The binder, an antibody Fv, covered a surface of a Rhodococcus KTSC domain-containing protein where helices meet strands. The helices offered aliphatic and basic side chains, while the strands and neighboring loops offered aromatic rings and exposed backbone.

Target sequence: MHLTPIRSRNVRAVGYHPGSRTLAVAFHSGGTYEYYDVAQVLFDELTNSVPRPWTRVGAAVKRHGCAPIRASLR

Starting design: VH: QVQLVQSGPEVKKPGASVKVSCKASGYTITDHATSWVRQAPGQGLEWLGWIDAKIGDTNYAQKFQGRVTMTTDTSTSTASMELRSLRSDDTAVYYCARNGPEDDDDPKTANRNYFDPWGQGTLVTVSS VL: DIQMTQSPVSLSASVGDRVTITCRASQSIYKFLNWYQQKPGRAPKLLIYYASNLQTGGPSRFSGRGSETEFSLTISSLQPEDFATYYCQQALRSPLTFGQGTKLEIK

In silico complex, binder last:
């Protein structure tokens, strides 16, 4: 999964796999998490360059089950 | 109080369709996803899917993909589930349930895939 | 799919007993595990979410613990109204799956 940098105080980068509906979020504080069963519209909101992406949709993302991954931006 | 009230029991023949409705009160239906869960007589619980009306998202269990449609009418605060191509093993009590709230103080994780409250259930009987 | 296995399938106990019901996941679900109580002819009722959080208004005699693959629900002092069927449910990813249930009966 490819991670795209975004402008956010909390989030360094995000990625999305439409087939599995899996959103990856890399945090500035460290750690990368996969969120499961996530609608594509949430990824689009994180990447549309509208200010405060995590403030706008972070709560909706966080309600999903998630797992830490050993991801890096590679 | 937060409450989900479902439509009455249904008797159907194999091959037919059924639509169960679920009226929400005491909360704004678009603030929560709504799930559907069924229980065959004497059996356990089986999740069919959810609908999140705010973001226009449906998530169906693969077993029901292609046979189920979930919708929400926000003007009447009503969620509906339609199950098509009914078989005798679709005989069950069908529940709607509210998924947990969207917001949480945890910076990274919050579990909202729990169900509270549940509707009273709708018995759907499929017999030849 | 993540399979949830409960133990025991049924259990007889007396009022005042300490009762523990277990739930095992086929793979790690971290703490994404919920517990429900269901009485005959009634809808399930949420008891515990995220492995250990008691639902608001729930009786303090119920507690949950565990993580990864092994979870338990404990009733510290069984009351007459606790005779019911209990279900665990994994909340990590779809399909959201339930254990087969544990029927708790009066001895």
């Amino acid at each position: 999964m490819h991670l795209t940098p975004i402008r956010s105080r909390n989030v360094r980068a995000v990625g999305y796999h439409p087939g599995s509906r899996t959103l990856a979020v890399a945090f500035h504080s460290g750690g990368t998490y996969e969120y499961y069963d996530v609608a594509q519209v949430l990824f689009d909101e994180l990447t549309n360059s509208v200010p405060r992406p995590w403030t706008r949709v972070g709560a909706a993302v966080k309600r999903h089950g998630c797992a830490p991954i050993r991801a890096s931006l590679r | 109080q937060v409450q989900l009230v479902q439509s009455g029991p249904e008797v159907k023949k194999p091959g037919a369709s059924v639509k169960v409705s679920c009226k929400a009160s005491g909360y704004t239906i678009t603030d929560h996803a709504t799930s559907w869960v069924r229980q065959a007589p004497g059996q356990g619980l089986e999740w069919l899917g959810w609908i999140d009306a705010k973001i226009g998202d449906t998530n169906y269990a693969q077993k029901f993909q292609g046979r189920v449609t979930m919708t929400t009418d926000t003007s009447t605060s009503t969620a509906s589930m339609e199950l098509r191509s009914l078989r005798s093993d679709d005989t069950a009590v069908y529940y709607c349930a509210r998924n947990g709230p969207e917001d949480d103080d945890d910076p990274k994780t919050a579990n909202r895939n729990y169900f509270d409250p549940w509707g009273q259930g709708t018995l759907v009987t499929v017999s030849s | 799919d993540i399979q949830m296995t409960q133990s025991p399938v049924s259990l007889s106990a007396s009022v005042g007993d300490r009762v523990t019901i277990t739930c095992r996941a086929s793979q790690s679900i971290y703490k994404f595990l919920n517990w429900y109580q269901q009485k005959p002819g009634r809808a399930p009722k949420l008891l515990i979410y995220y492995a250990s959080n008691l639902q608001t208004g729930g009786p303090s005699r119920f507690s949950g613990r565990g993580s990864e693959t092994e979870f338990s629900l404990t009733i510290s002092s069984l009351q007459p109204e606790d005779f019911a069927t209990y279900y665990c449910q994994q909340a990590l990813r779809s399909p959201l799956t339930f254990g087969q249930g544990t029927k708790l009966e009066i001895k």

All structures and binding changes described here were computed, not measured. Antibody residues are marked VH or VL and numbered sequentially along each chain; unmarked residues belong to the target.

## Step 1: VH Asp57Arg, VL Phe32Tyr

VH Asp57 formed a salt bridge with Arg21 and touched Ala39, while VL Phe32 lay against Gly65 and Cys66. Predicted affinity fell sharply with these mutations, and the variant could not be placed reliably. Arginine facing Arg21 may have introduced repulsion.

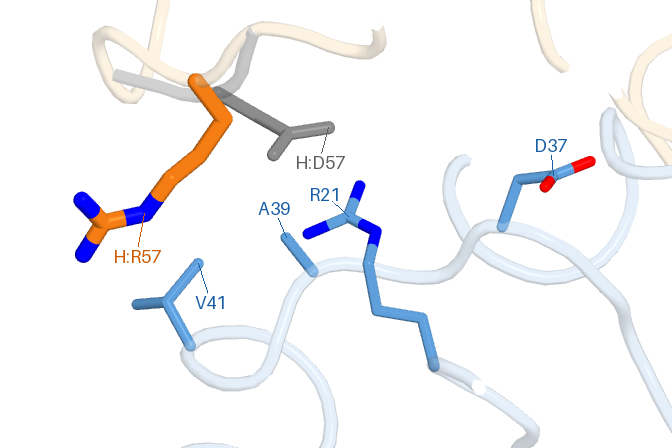
VH Asp57Arg laid onto the earlier pose near Arg21 and Ala39, with the old side chain gray, the new one orange and target residues blue. Only one of the repeated predictions is pictured each time, with dashes for its possible hydrogen bonds; only those that persist from model to model count as bonds in the text.

## Step 2: VH Asn111Asp, VH Arg112Val

In CDR-H3, VH Asn111 grazed Lys62 and Arg63, and VH Arg112 held Arg63 through packing and a backbone hydrogen bond. The calculation disfavored the pair. The aspartate gained a salt bridge to Lys62, but the valine made no lasting contact and VH Asp57 lost its partners, which probably outweighed that gain.

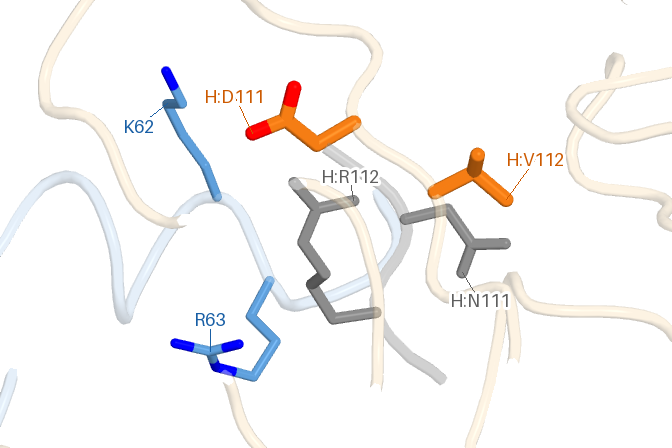
VH Asn111Asp and VH Arg112Val beside Lys62 and Arg63.

## Step 3: VL Tyr30Phe, VL Ala91Ser

VL Tyr30 rested on Ala67 and Pro68, and VL Ala91 just reached Gly65. These conservative mutations were predicted to be severely damaging. No dependable binding geometry emerged to explain why removing one hydroxyl and adding another cost so much.

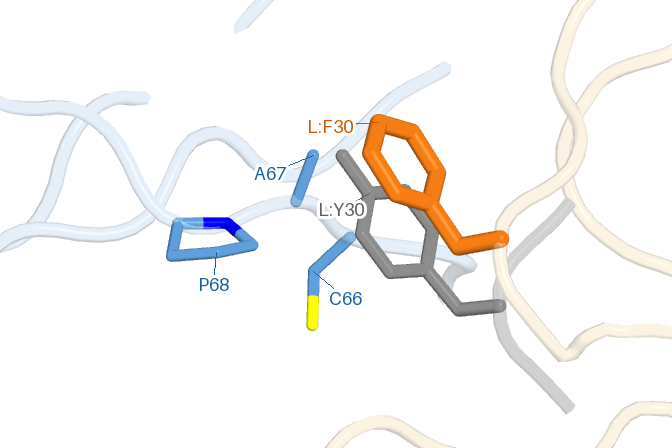
VL Tyr30Phe near Cys66, Ala67 and Pro68.

## Step 4: VH Asp104Trp, VH Ala110Glu

VH Asp104 brushed Lys62, whereas VH Ala110 sat against it, sharing a backbone hydrogen bond. The variant was predicted to bind far more weakly, and its placement was uncertain. Two larger side chains may have crowded CDR-H3 against the helix.

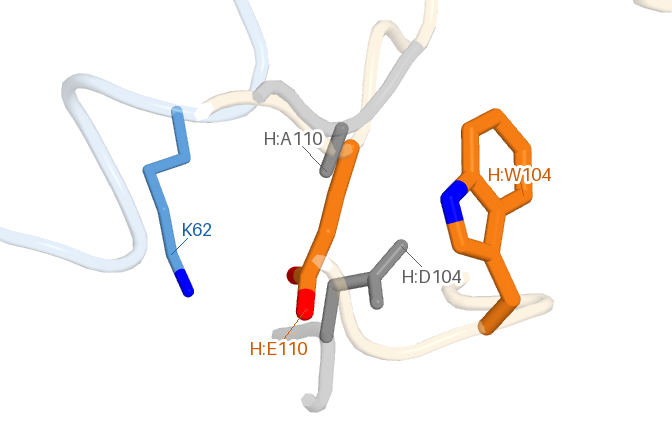
VH Ala110Glu and VH Asp104Trp around Lys62.

## Step 5: VH Lys108Gly, VL Tyr30Gln

VH Lys108 lay along Phe27 and Tyr33 and hydrogen-bonded to Gly30 and Tyr35; VL Tyr30 covered Ala67 and Pro68. Predicted affinity decreased steeply, with no trustworthy model of the complex. Glycine may have removed packing and loosened the loop, although its effect was not isolated.

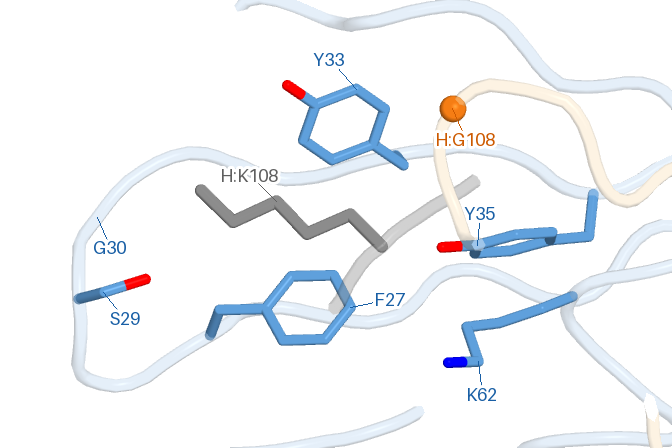
VH Lys108Gly laid onto the earlier pose near Phe27, Tyr33 and Tyr35.

## Step 6: VH Trp50Gln, VH Ile55Phe

In CDR-H2, VH Trp50 contacted Asp37 and His64, and VH Ile55 met Val41 and Leu42. The calculation strongly disfavored this variant and left its position unresolved. Losing the broad indole surface, or fitting a rigid ring against the helix, could have been responsible.

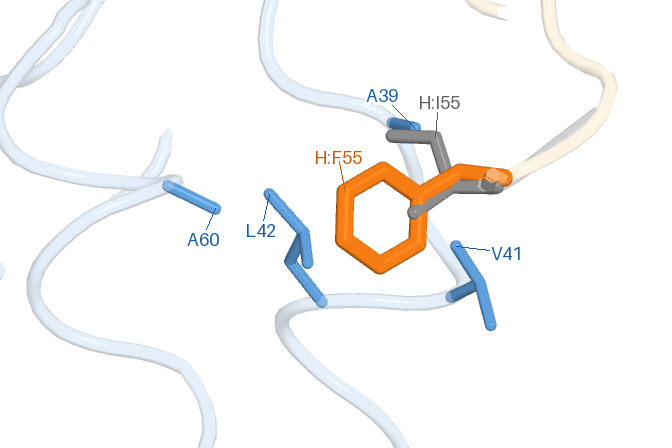
VH Ile55Phe laid onto the earlier pose near Val41 and Leu42.

## Step 7: VH Asp57Tyr, VH Glu102Asp

VH Asp57 paired with Arg21 and touched Ala39, while VH Glu102 skimmed Ala59, Ala60 and Arg63. Predicted affinity rose, and this variant replaced the start as the best design so far.

The tyrosine nestled against Ala39, Val41, Leu42, Ala60 and His64, hydrogen-bonding to His64 and the Ala39 backbone; VH Asp102 stayed peripheral. The antibody shifted, bringing VH Ala33, VH Trp50 and VH Asp52 against Arg63 while giving up some contacts elsewhere. Covering a largely nonpolar patch with an anchored ring probably repaid the lost salt bridge, though the two mutations were not separated.

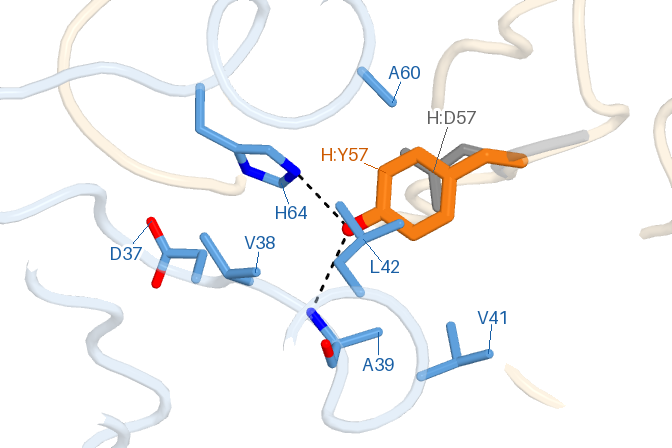
VH Asp57Tyr among Ala39, Val41, Leu42, Ala60 and His64, with the old binder laid onto the new pose.

## Step 8: VH Ile55Trp, VH Asp104Ser

VH Ile55 now leaned on Ala60, and VH Asp104 lightly touched Lys62. The mutant was predicted to bind more weakly, even though tryptophan reached Arg56 and Val57 and serine made a backbone hydrogen bond to Lys62. These contacts did not explain the decline.

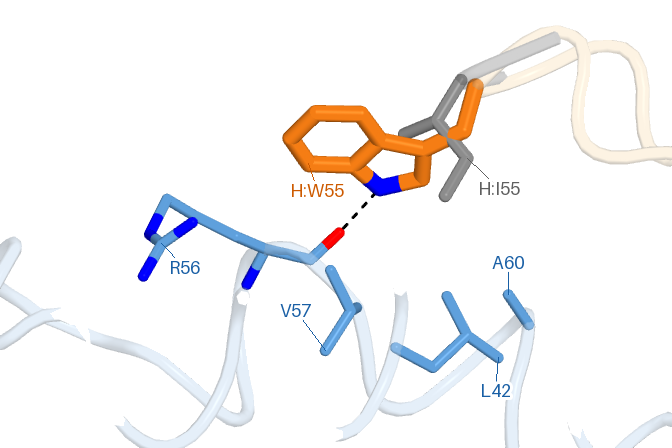
VH Ile55Trp near Leu42, Arg56, Val57 and Ala60.

## Step 9: VH Lys108Pro, VL Tyr30Arg

VH Lys108 contacted Phe27 and Tyr33 and hydrogen-bonded to Ser29 and Tyr35; VL Tyr30 touched Ala67. The calculation favored the pair, and both were kept.

Proline settled against Phe27 and Tyr35, while arginine retained Ala67 and added a hydrogen bond to the Cys66 backbone. Nearby, VH Asp105 and VH Asp106 gained hydrogen bonds to Lys62 and Asn10, respectively. Proline's restricted backbone may have steadied CDR-H3, and arginine's long reach may have suited the exposed strand.

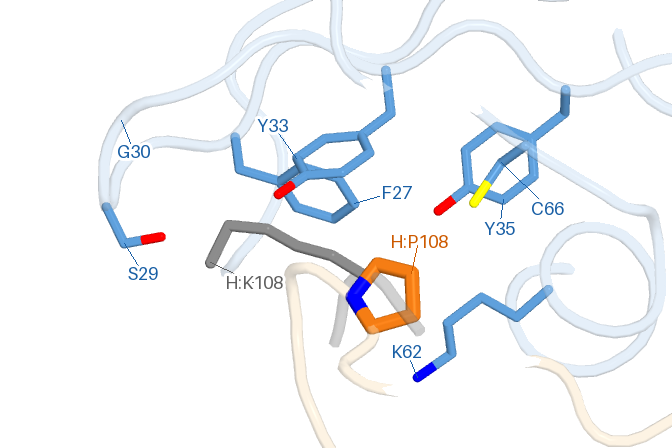
VH Lys108Pro beside Phe27, Tyr33 and Tyr35.

## Step 10: VH Tyr57Phe, VH Asn111Thr

VH Tyr57 hydrogen-bonded to Ala39 and His64, whereas VH Asn111 only skirted Arg63, His64 and Gly65. Predicted affinity fell far below that of the best design so far, and no reliable complex emerged. Phenylalanine lacks the hydroxyl for those bonds, a plausible cause, although threonine could also have disturbed CDR-H3.

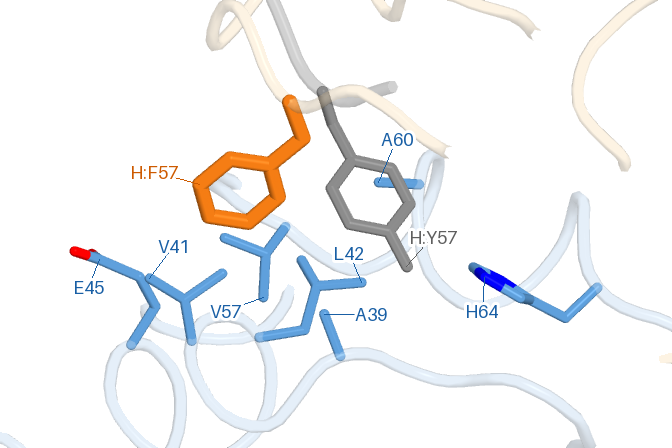
VH Tyr57Phe near Ala39, Leu42 and His64.

## Step 11: VL Leu92Met, VL Arg93Ala

Both original CDR-L3 residues pressed against Tyr36, and VL Leu92 also met Gly65. Replacing them was predicted to be highly damaging. Methionine kept Tyr36 and made a backbone hydrogen bond with Gly65, but alanine lost contact and VL Ser94 lost its backbone bond to Asp37. The loop's grip around Tyr36 had probably loosened.

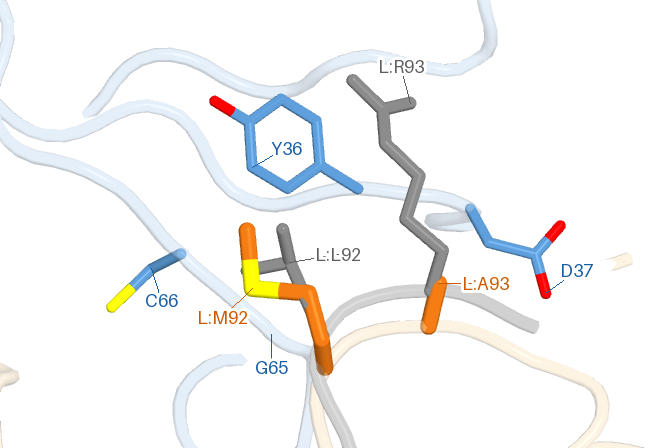
VL Leu92Met and VL Arg93Ala near Tyr36, Asp37 and Gly65.

## Step 12: VL Phe32Leu, VL Leu92Thr

VL Phe32 and VL Leu92 both covered Gly65, with the latter also on Tyr36. Predicted affinity decreased. The new leucine only grazed Cys66, and threonine retained just Tyr36. Glycine leaves its backbone exposed, and these smaller side chains apparently could not cover it.

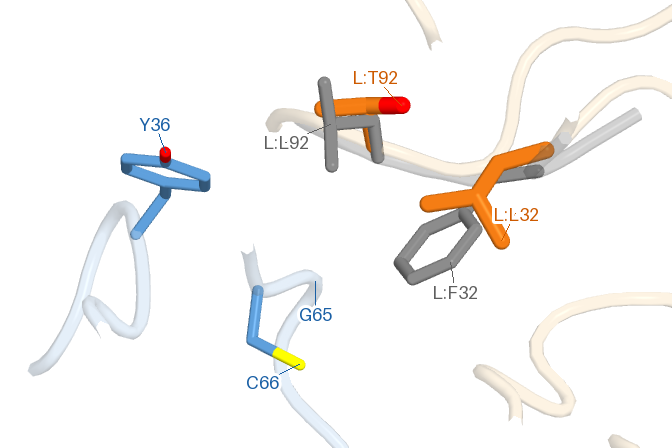
VL Leu92Thr and VL Phe32Leu near Tyr36, Gly65 and Cys66.

## Step 13: VH Ile29Phe, VL Ala91Thr

VH Ile29, in CDR-H1, had no persistent target contact, and VL Ala91 scarcely reached Gly65. The mutations were predicted to be advantageous and were carried forward. Neither new residue added contacts, although VH Asp102 now rested on Ala59. An indirect adjustment of the loops was possible, but the cause remained unclear.

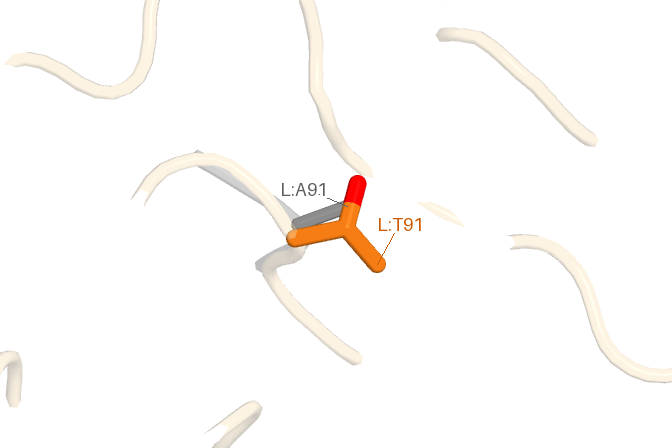
VL Ala91Thr, with no target residue close enough to draw.

## Step 14: VH Asp106Ile, VL Arg30Lys

By now VH Asp106 hydrogen-bonded to Asn10 and Trp54, touched Phe27 and formed a salt bridge with Lys62; VL Arg30 held Cys66 and Ala67. This variant was disfavored by the calculation. Isoleucine merely brushed Ser29, and lysine Ala67, while VH Pro107 left Phe27 and VL Phe32 left Gly65. The shorter lysine's missing bond to Cys66 may have mattered, but either mutation could have contributed.

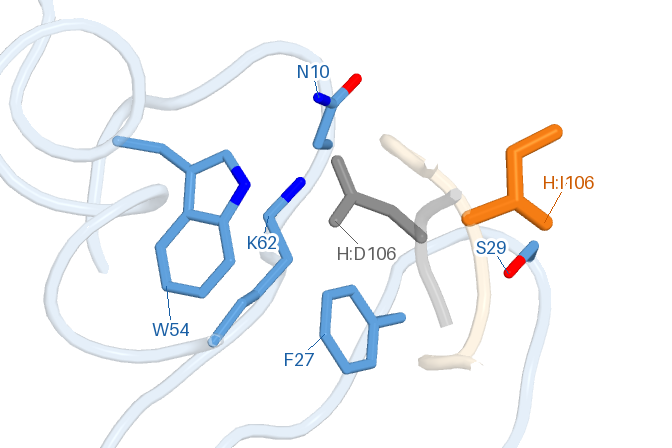
VH Asp106Ile near Asn10, Phe27, Ser29, Trp54 and Lys62.

## Step 15: VH Tyr57Asp, VH Asp102Glu

VH Tyr57 occupied the patch between Ala39 and His64, and VH Asp102 touched Ala59. With the starting residues restored, predicted affinity fell. Aspartate hardly engaged the patch and glutamate had no stable partner. New contacts elsewhere apparently did not compensate, consistent with step 7.

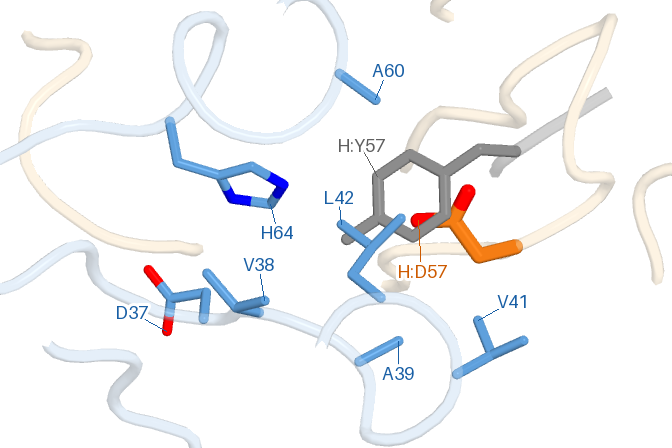
VH Tyr57Asp near Ala39, Val41, Leu42 and His64.

## Step 16: VH Asp106Val, VH Pro107Ile

VH Asp106 bonded to Asn10, Trp54 and Lys62, and VH Pro107 lay on Phe27 and Tyr33. The pair was predicted to be tolerated, with essentially no change, and was not kept. Valine only grazed Phe27, and isoleucine made no lasting contact. The contacts did not explain this tolerance, which suggested that the aspartate's network was less essential than it looked.

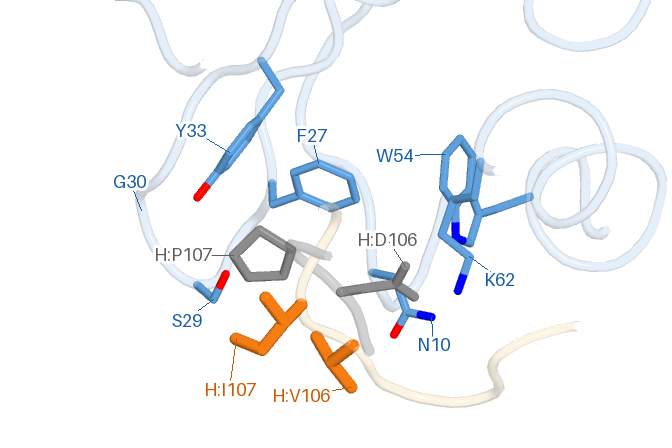
VH Asp106Val and VH Pro107Ile near Asn10, Phe27, Tyr33, Trp54 and Lys62.

## The resulting design

The best design came from step 13 and was predicted to bind far more tightly than the start, with a confidently modelled interface. It carried Ile29Phe, Asp57Tyr, Glu102Asp and Lys108Pro in VH, and Tyr30Arg and Ala91Thr in VL.

Final design: VH: QVQLVQSGPEVKKPGASVKVSCKASGYTFTDHATSWVRQAPGQGLEWLGWIDAKIGYTNYAQKFQGRVTMTTDTSTSTASMELRSLRSDDTAVYYCARNGPDDDDDPPTANRNYFDPWGQGTLVTVSS VL: DIQMTQSPVSLSASVGDRVTITCRASQSIRKFLNWYQQKPGRAPKLLIYYASNLQTGGPSRFSGRGSETEFSLTISSLQPEDFATYYCQQTLRSPLTFGQGTKLEIK

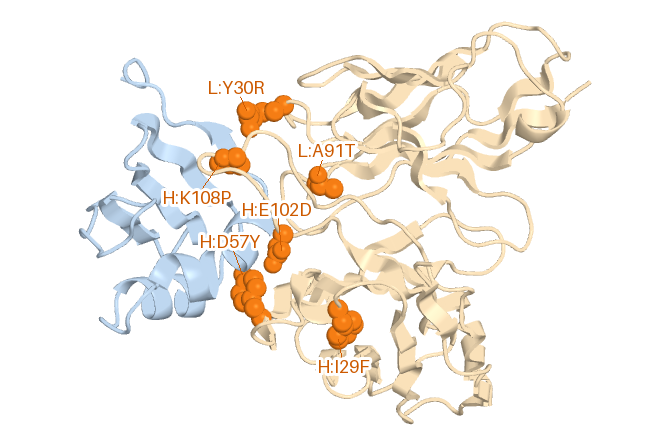
The final complex, with the target pale blue, the binder pale orange and side chains that differ from the start as orange spheres.

Because mutations came in pairs, individual preferences remained inferences. The predictions most clearly favored a hydroxyl-bearing aromatic at VH position 57, covering Val41 and Leu42 while bonding to Ala39 and His64. Beside it, VH Trp50 and acidic VH Asp52 held Arg63. They also favored proline at VH 108, a long hydrogen-bond donor at VL 30, and substantial side chains at VL 32, 92 and 93 over Gly65 and Tyr36. Disfavored variants carried charge at VH 57, bulky aromatics at VH 55, glycine at VH 108, larger residues at VH 104 and 110, or smaller VL side chains over that Gly65 and Tyr36 surface.